Minibinder design against a TipAS domain protein

The target is the TipAS antibiotic-recognition domain-containing protein from Parageobacillus caldoxylosilyticus.

Target sequence: MDYNSIINTIQVIQMKPEWVNPYLTAKERQTIRELVKQSYSKKALRKLTAKGWTEQDHNQHINQYRLFRESLTKLVKKGASPDSPEAQELAAFLMEMIHRRSQGDPDIKEGMKKIWENFNSLPEQEKPKLYTIPDNEREFIKEACIIYHKNKNR

Starting binder: MSFEDLSLEEKIRLWRKVLRKEAEEAGVDPDKYDASLSDEEVVQLAQVAGGPLISYMARAYLND

Here is the predicted structure of the unmutated complex.
């Protein structure tokens, strides 16, 4: 049996994408698992696990995340305004990703808020690089989302 | 036998093996780490998937 056949057999295990992310080191994955434990209430975690997470969900998430990050970088590099149509479309895309995850649930939303706070409290050298967004890009999407919510409330 | 056909107990056993290997690679004592996790916590870590996803989403949401 060749090595790739063995690896493929192990990789059909549904948990593979979350537990063996090729874009993160083992140390970074440990950091993220501790952030999850520290940030979500047990109630929020039970709700998230009741939903489940398939390989298809994971692949869709990875694709959406890559599109979001690439679009964010592109808009900031070309000097787009946070109120531009393209920036507003990006804000809407991000809000849909968040809503799909939280399903509007206040316990899940609180956990999502706390994990962000705890992530940003990490020393810079401990922050998983995949999820570290440059400050100027972070400020851009923050402003775009503020404008998005103001317009949607009208 | 596919992973989908496994009982929950068997899935948890495999998930613990992955967690132990990850801890070992990270320089964390795999026996202590494994022992620190209840079965419920193992399921939560495997199913929540989204430590990275959740961190990402929480970032933009918190500034609304």
């Amino acid at each position: 049996m060749d090595y790739n056949s063995i690896i493929n057999t192990i990789q059909v295990i549904q948990m593979k994408p979350e537990w063996v992310n090729p874009y993160l080191t083992a140390k970074e994955r440990q950091t993220i698992r501790e952030l999850v434990k520290q940030s979500y209430s047990k109630k929020a975690l039970r709700k998230l696990t009741a939903k489940g997470w398939t390989e298809q969900d994971h692949n869709q998430h990875i694709n959406q995340y890559r599109l979001f990050r690439e679009s964010l970088t592109k808009l900031v590099k070309k000097g787009a305004s946070p109120d531009s149509p393209e920036a507003q479309e990006l804000a809407a895309f991000l809000m849909e990703m968040i809503h799909r995850r939280s399903q509007g649930d206040p316990d899940i939303k609180e956990g999502m808020k706390k994990i962000w706070e705890n992530f940003n409290s990490l020393p810079e050298q401990e922050k998983p690089k995949l999820y570290t967004i440059p400050d100027n890009e972070r400020e851009f999407i923050k402003e775009a989302c503020i404008i998005y919510h103001k317009n949607k409330n009208r | 036998m596919s992973f989908e056909d496994l009982s929950l107990e068997e899935k948890i056993r495999l998930w613990r093996k992955v967690l132990r290997k990850e801890a070992e690679e990270a320089g964390v004592d795999p026996d202590k780490y494994d022992a620190s996790l209840s079965d419920e916590e193992v399921v939560q870590l495997a199913q929540v998937a989204g430590g990275p996803l959740i961190s990402y989403m929480a970032r933009a949401y918190l500034n609304d």

All structures and binding changes here are computational predictions, not experimental observations.

Candidate 1. The starting binder, which has no reliable placement on the target, takes three swaps: Leu37→Ala and Leu62→Lys in loops, and Leu45→Gln in helix 3. The predicted outcome for binding is a decline. The candidate cannot be placed reliably either, so no contacts explain the drop. The start remains the current lead.

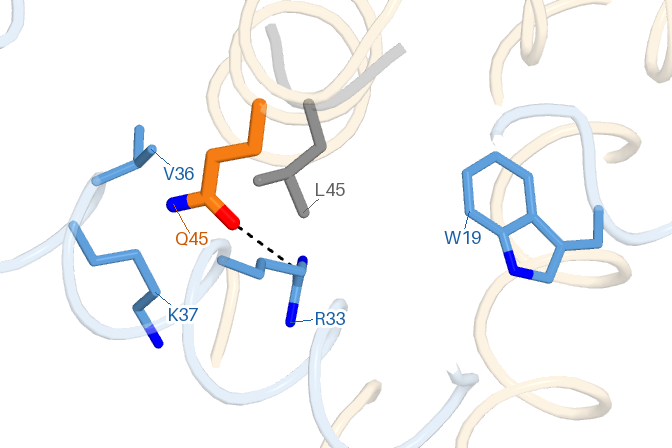
Binder Leu45→Gln, old side chain gray and new orange, with target Trp19, Arg33, Val36 and Lys37 in blue. Each close-up shows one of several predicted models, with close polar atoms joined by dashes; the text counts only contacts that most of the models share.

Candidate 2. The binder swaps are Trp15→Tyr in helix 1, and Pro52→Tyr and Met57→Gln in helix 4, all at positions without established contacts. Against the current lead, computed binding is about equivalent. The binding mode stays uncertain, and none of the swaps is kept.

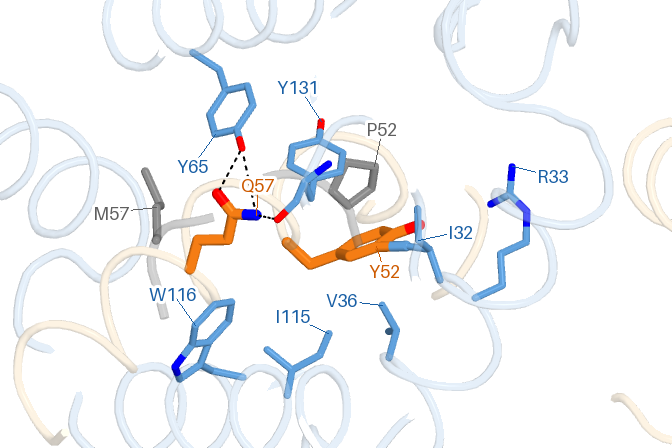
Pro52→Tyr and Met57→Gln with target Ile32, Arg33, Val36 and Trp116, the old binder overlaid on the new pose.

Candidate 3. Binder Glu22, in helix 1, has no assignable partner. Swap in Glu22→Arg and the design ends up a weaker binder in the model. The charge is reversed, but without a trustworthy complex the loss cannot be traced to any target residue. Glu22 stays.

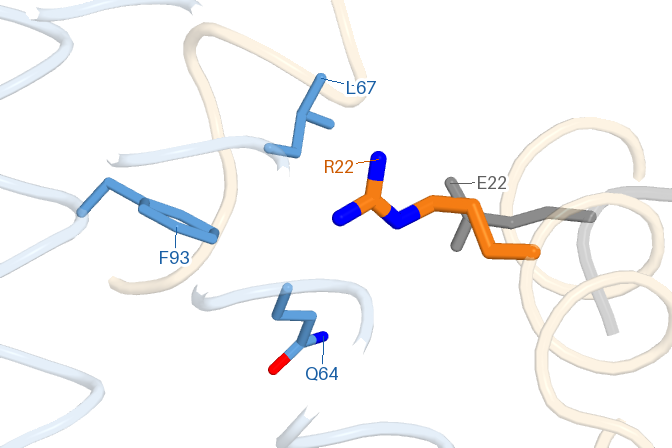
Glu22→Arg with target Gln64, Leu67 and Phe93, the old binder overlaid on the new pose.

Candidate 4. Phe3→Leu replaces a ring with no defined contacts in the binder's N-terminal loop. The variant is expected to bind about as strongly as the current lead. Its position on the target is still unresolved, and the swap is not carried forward.

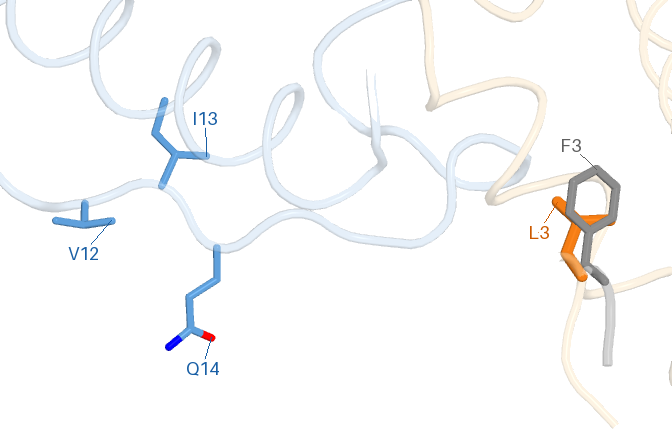
Phe3→Leu with target Val12, Ile13 and Gln14.

Candidate 5. Leu53→Glu puts an acid in binder helix 4, where the leucine has no known partner. The model suggests that this enhances recognition of the target. The binder now has a credible pose, with Glu53 just grazing target Asn21 and His58. Such light contact does not explain the gain, though trading a hydrophobic side chain for a charged one may discourage competing orientations. This becomes the current lead.

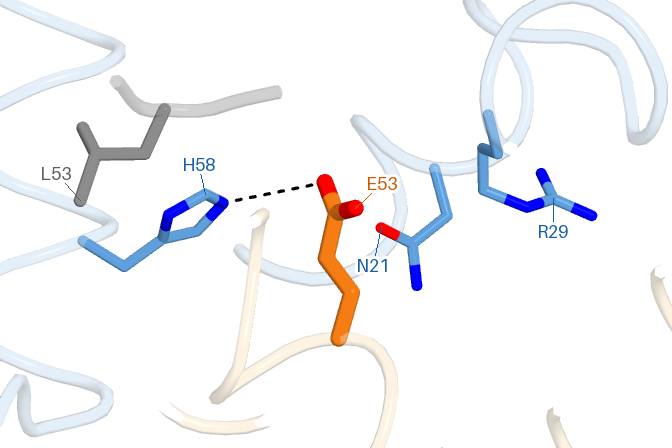
Leu53→Glu with target Asn21, Arg29 and His58, the old binder overlaid on the new pose.

Candidate 6. Ala26→Asp changes a binder helix 1 residue that rests against the target's own Ala26 and Lys27. For predicted binding, the swap is very harmful. The defined pose disappears. Even with a lysine nearby, the spot may be too snug for a carboxylate, which is larger than a methyl group and costly to strip of water.

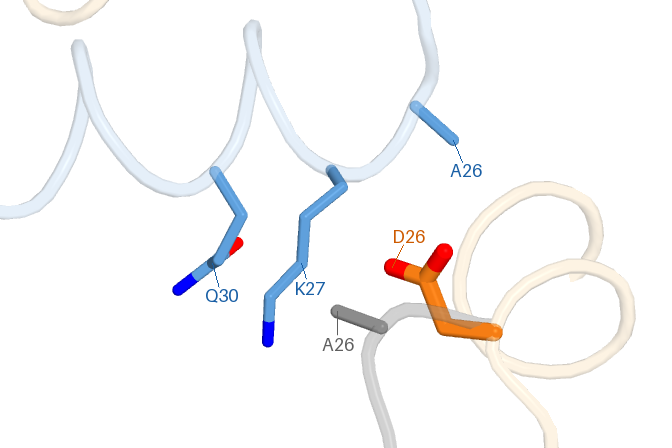
Binder Ala26→Asp with target Ala26, Lys27 and Gln30.

Candidate 7. Glu22→Arg is made on the current lead, where binder Glu22 lies against target Ala26, Arg29 and Arg33 and forms salt bridges with both arginines. The modelled outcome is a steep decline in binding. The binder can no longer be placed with confidence, probably because the swap replaces attraction to the arginine pair with repulsion.

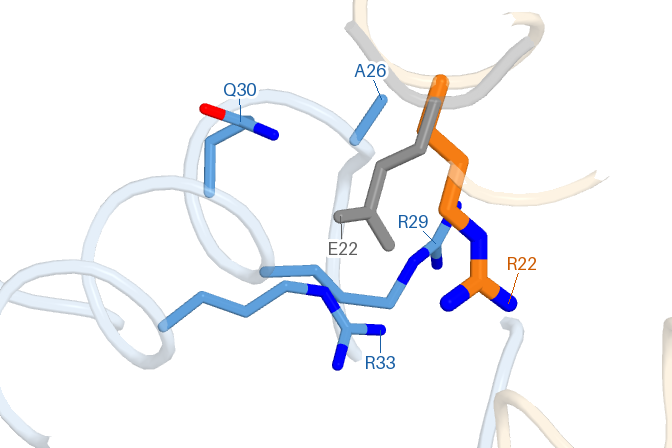
Glu22→Arg with target Ala26, Arg29, Gln30 and Arg33, the variant overlaid on the earlier pose.

Candidate 8. Leu45→Trp enlarges a binder helix 3 residue that sits against target Arg33 and Lys37. Relative to the current lead, predicted binding is better. Trp45 keeps both partners and adds target Val36, so the broad indole may cover more of this helix's nonpolar surface. Binder Gln47 gains a backbone-to-backbone hydrogen bond with target Trp53, which binder Ala49 also now touches. Binder Glu4 is no longer near the like charge of target Glu55, while binder Leu19 and Glu22 lose packing against target Arg33. Trp45 joins Glu53 in the current lead.

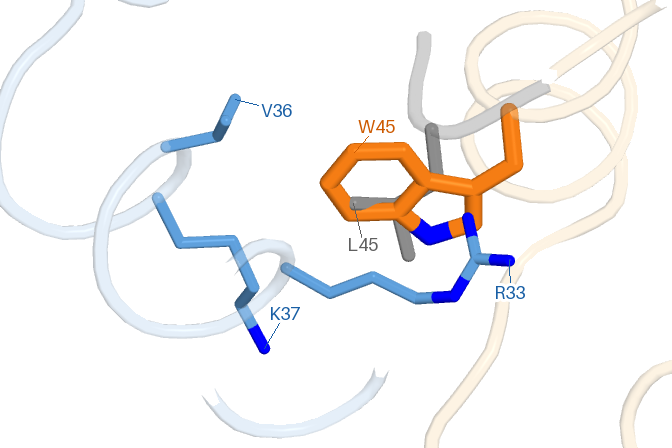
Leu45→Trp with target Arg33, Val36 and Lys37.

Candidate 9. Glu22→Asp shortens the binder acid that touches target Ala26, Arg29 and Gln30, hydrogen-bonds to Gln30 and pairs with Arg33. By prediction, the variant binds less strongly. Asp22 forms salt bridges with both arginines but gives up Gln30. Binder Ala26 also loses target Ala26, and Trp45 loses target Lys37. These losses may outweigh the added ion pair and new packing by binder Leu19 and Glu25.

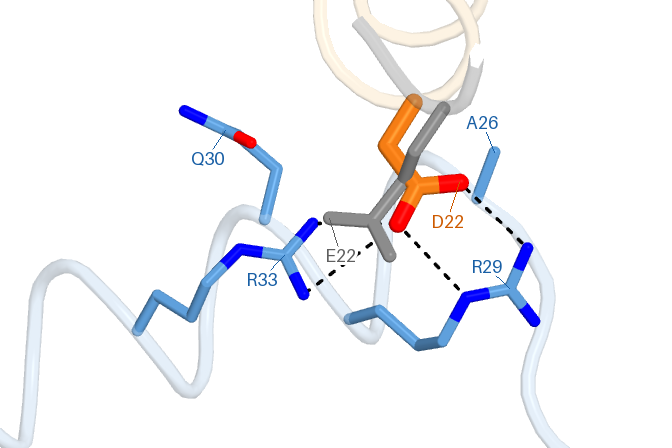
Glu22→Asp with target Ala26, Arg29, Gln30 and Arg33.

Candidate 10. Binder Glu25 brushes target Ala26, Glu40 forms a salt bridge with target Arg46, and Glu53 hydrogen-bonds to target Asn21. Swap in Glu25→Leu, Glu40→Phe and Glu53→Asp, and the design ends up a much weaker predicted binder. Leu25 settles against target Ala26, and Asp53 keeps the hydrogen bond while pairing with target Arg29, but Phe40 hardly reaches Arg46. That lost salt bridge is a plausible cause, although no swap is isolated.

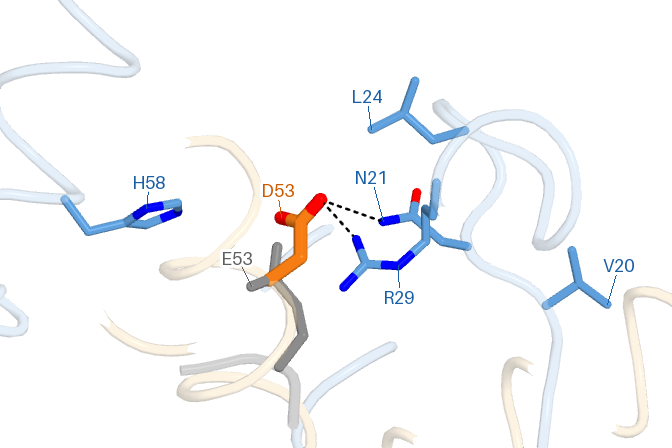
Glu53→Asp with target Asn21, Arg29 and His58.

Candidate 11. The binder takes Glu22→Leu, Val48→Ile and Pro52→Gly. Glu22 has polar bonds to target Gln30 and Arg33, Val48 touches target Leu48, and Pro52 lies against target Trp53 and Glu55. The model suggests that the set severely hinders recognition. No dependable pose remains. Removing the acid and putting a flexible glycine in helix 4 could both contribute, but neither can be separated from the added bulk at position 48.

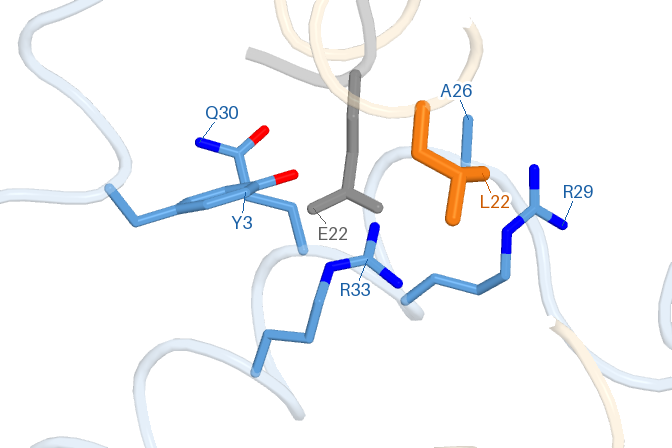
Glu22→Leu with target Ala26, Arg29, Gln30 and Arg33.

Candidate 12. The swaps are Gln44→His, Met57→Gln and Arg59→Val. Binder Gln44 leans on target Leu45, Met57 skims target Arg29, and Arg59 has no lasting partner. For computed binding, the combination is harmful. The binder adopts a different pose, with His44 still on target Leu45 and neither Gln57 nor Val59 steadily engaged. The contacts do not single out a cause.

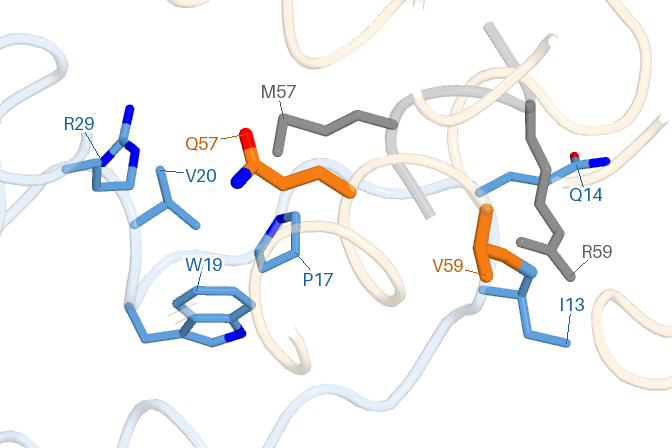
Met57→Gln and Arg59→Val with target Pro17, Trp19, Val20 and Arg29.

Candidate 13. Leu19→Phe goes into binder helix 1, where the leucine only just reaches target Arg33. The predicted outcome is a decline in binding. Phe19 packs against Arg33, but binder Glu22 loses its hydrogen bond to target Gln30, and Glu40 its salt bridge to target Arg46. Binder Glu53 moves its packing from target Asn21 to Trp19. Among these neighbours, fitting the ring seems to cost polar contacts elsewhere.

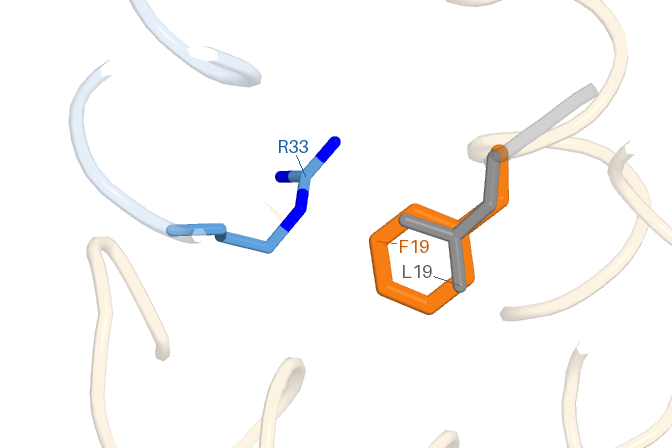
Leu19→Phe with target Arg33.

Candidate 14. Trp45→Leu, Pro52→Tyr and Glu53→Gly come together. Binder Trp45 covers target Arg33, Val36 and Lys37, Pro52 meets target Trp53 and Glu55, and Glu53 bonds to target Asn21. Against the current lead, modelled binding is far worse. The pose shifts: Leu45 lacks the Val36 contact, Tyr52 hydrogen-bonds to target Asn21 and His58, and Gly53 scarcely meets His58. The binder's hydrogen bonds to target Gln30 and Trp53 are gone, and the new contacts apparently cannot compensate. Blame cannot be assigned to one swap.

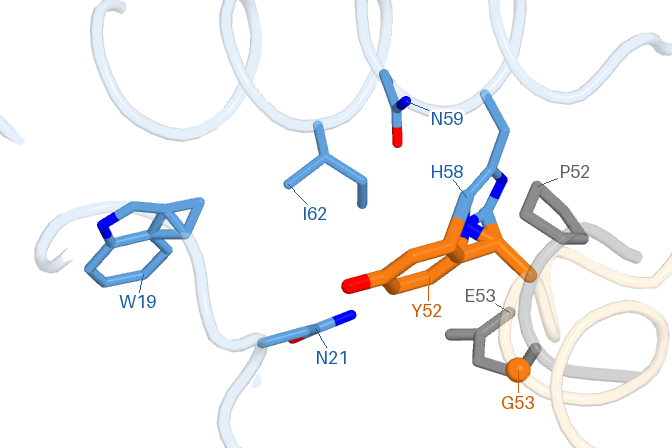
Pro52→Tyr and Glu53→Gly with target Asn21, His58 and Ile62, the old binder overlaid on the new pose.

Candidate 15. Binder Trp45 spans target Arg33, Val36 and Lys37. Swap in Trp45→Asp and the design ends up with weaker predicted binding. In a different pose, Asp45 forms a salt bridge with Arg33 but leaves Val36 and Lys37. Despite the positive charges here, covering the valine and the hydrocarbon stems of arginine and lysine appears to be worth more than an ion pair.

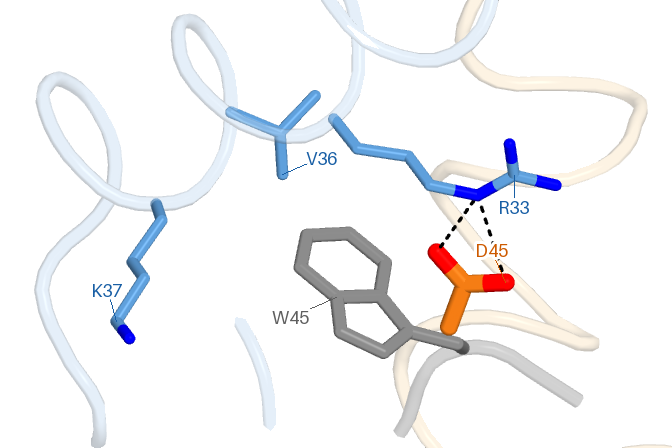
Trp45→Asp with target Arg33, Val36 and Lys37.

Candidate 16. Pro52→Thr replaces the binder helix 4 ring that rests on target Trp53 and Glu55. The variant is expected to bind less strongly. Thr52 touches target His58 instead. Binder Glu41 gains a salt bridge to target Lys37, but Glu22 loses target Ala26 and its hydrogen bond to Gln30. Proline's compact, rigid shape may help seat the wider interface.

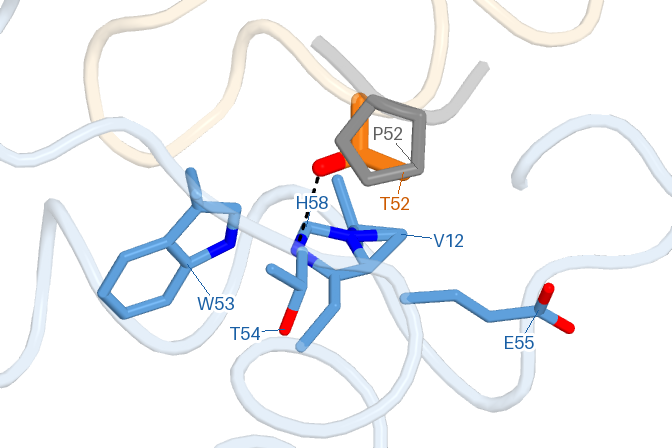
Pro52→Thr with target Trp53, Glu55 and His58.

Candidate 17. Gln44→Lys adds a positive charge to binder helix 3, where the glutamine lies against target Leu45. The model suggests that this greatly hinders recognition. The complex becomes too uncertain to assign contacts. A lysine may be poorly suited beside a hydrophobic residue on a target helix that already carries Lys42 and Arg46.

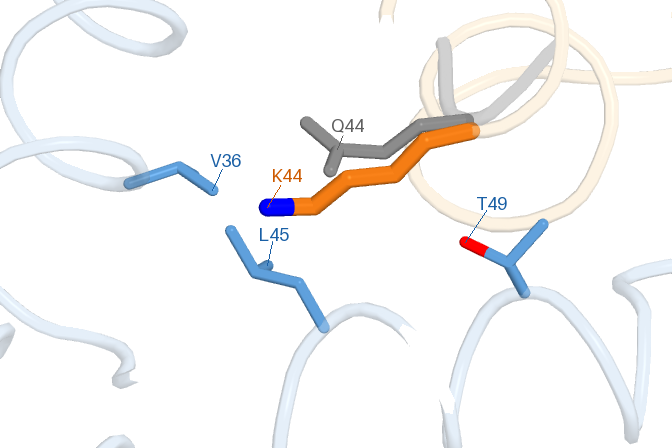
Gln44→Lys with target Val36, Leu45 and Thr49, the variant overlaid on the earlier pose.

Candidate 18. Leu19→Phe, Glu22→Asp and Trp45→Leu change three binder residues around target Arg33: Leu19 grazes it, Glu22 pairs with it and Trp45 lies against it. For predicted binding, the combination is highly beneficial. Phe19 packs against Arg33, Asp22 forms salt bridges with target Arg29 and Arg33, and Leu45 holds target Arg33, Val36 and Lys37. Binder Glu25, Leu37 and Val48 gain packing against target Ala26, Lys37 and Val36 respectively, while binder Gln47 and Ala49 release target Trp53. Taken singly, Phe19, Asp22 and Leu45 each fare worse than the residue they replace here (candidates 13, 9 and 8), so their effects appear coupled. Perhaps the smaller residues at 22 and 45 make room for the ring at 19. All three enter the current lead.

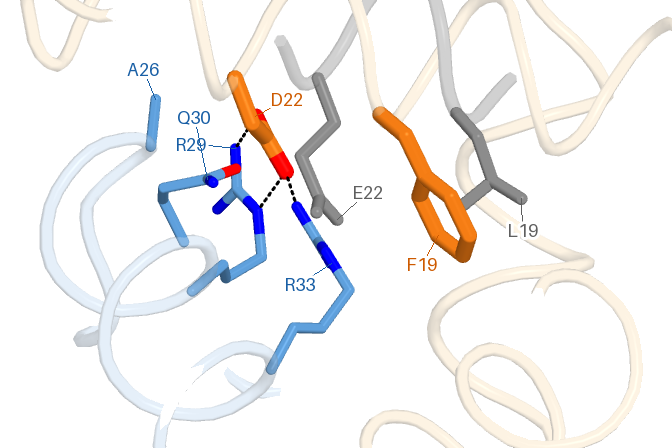
Glu22→Asp and Leu19→Phe with target Ala26, Arg29, Gln30 and Arg33.

Candidate 19. Tyr33→Asn is made in binder helix 2, where the tyrosine lies against target Gln30. The computed outcome for binding is a decline. Asn33 hydrogen-bonds to Gln30, but the pose changes, suggesting that the ring gives support that a small amide cannot. Tyr33 stays.

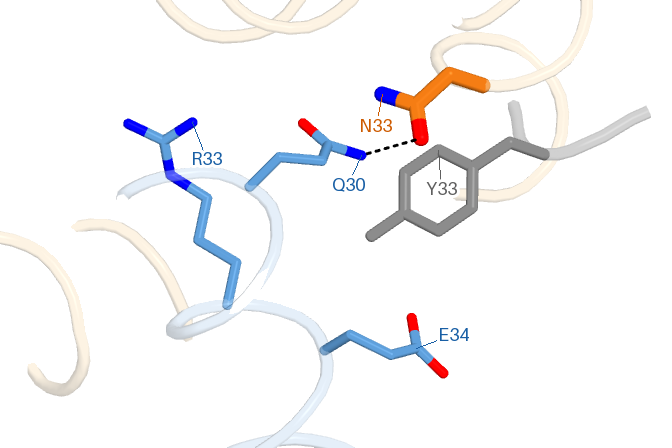
Binder Tyr33→Asn with target Gln30, Arg33 and Glu34.

The best design overall is candidate 18, which has a confidently modelled interface and is predicted to bind far better than the start. It carries Leu19→Phe, Glu22→Asp and Leu53→Glu, with position 45 back at leucine.

Final binder: MSFEDLSLEEKIRLWRKVFRKDAEEAGVDPDKYDASLSDEEVVQLAQVAGGPEISYMARAYLND

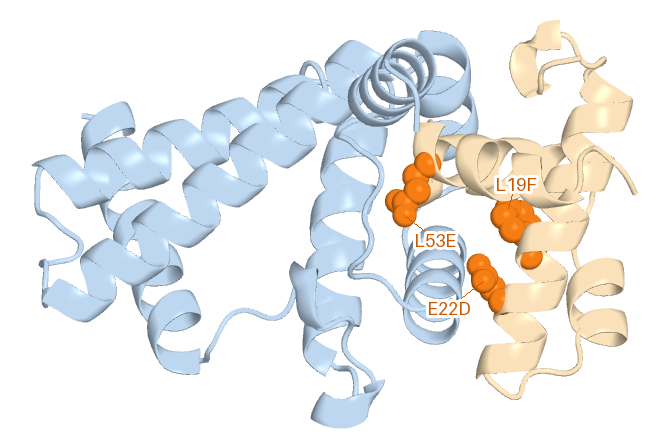
The final complex, target pale blue and binder pale orange, with side chains that differ from the start as orange spheres.

The predictions favor a binder that meets the target helix bearing Arg29, Arg33, Val36 and Lys37 with both charge and nonpolar packing. Binder position 22 wants an acid facing the arginines, and position 45 a hydrophobic side chain. Their sizes are best chosen together with position 19: Phe19, Asp22 and Leu45 are the best set tried, though none helps alone.

Around that centre, the model prefers a small Ala26, an aromatic Tyr33, a neutral Gln44, a rigid Pro52, and glutamate over leucine at binder position 53. Binder Glu40 pairs with target Arg46, Val48 rests among target Val36, Leu45 and Leu48, and Tyr56 covers target Pro17, Trp19 and Val20, although no single swap tests these three.

The predictions argue against a positive charge at binder positions 22 or 44 and against aspartate at 26 or 45. They also caution against judging a swap by one new salt bridge or hydrogen bond, since several candidates gain one, lose packing or change pose, and end up with weaker predicted binding.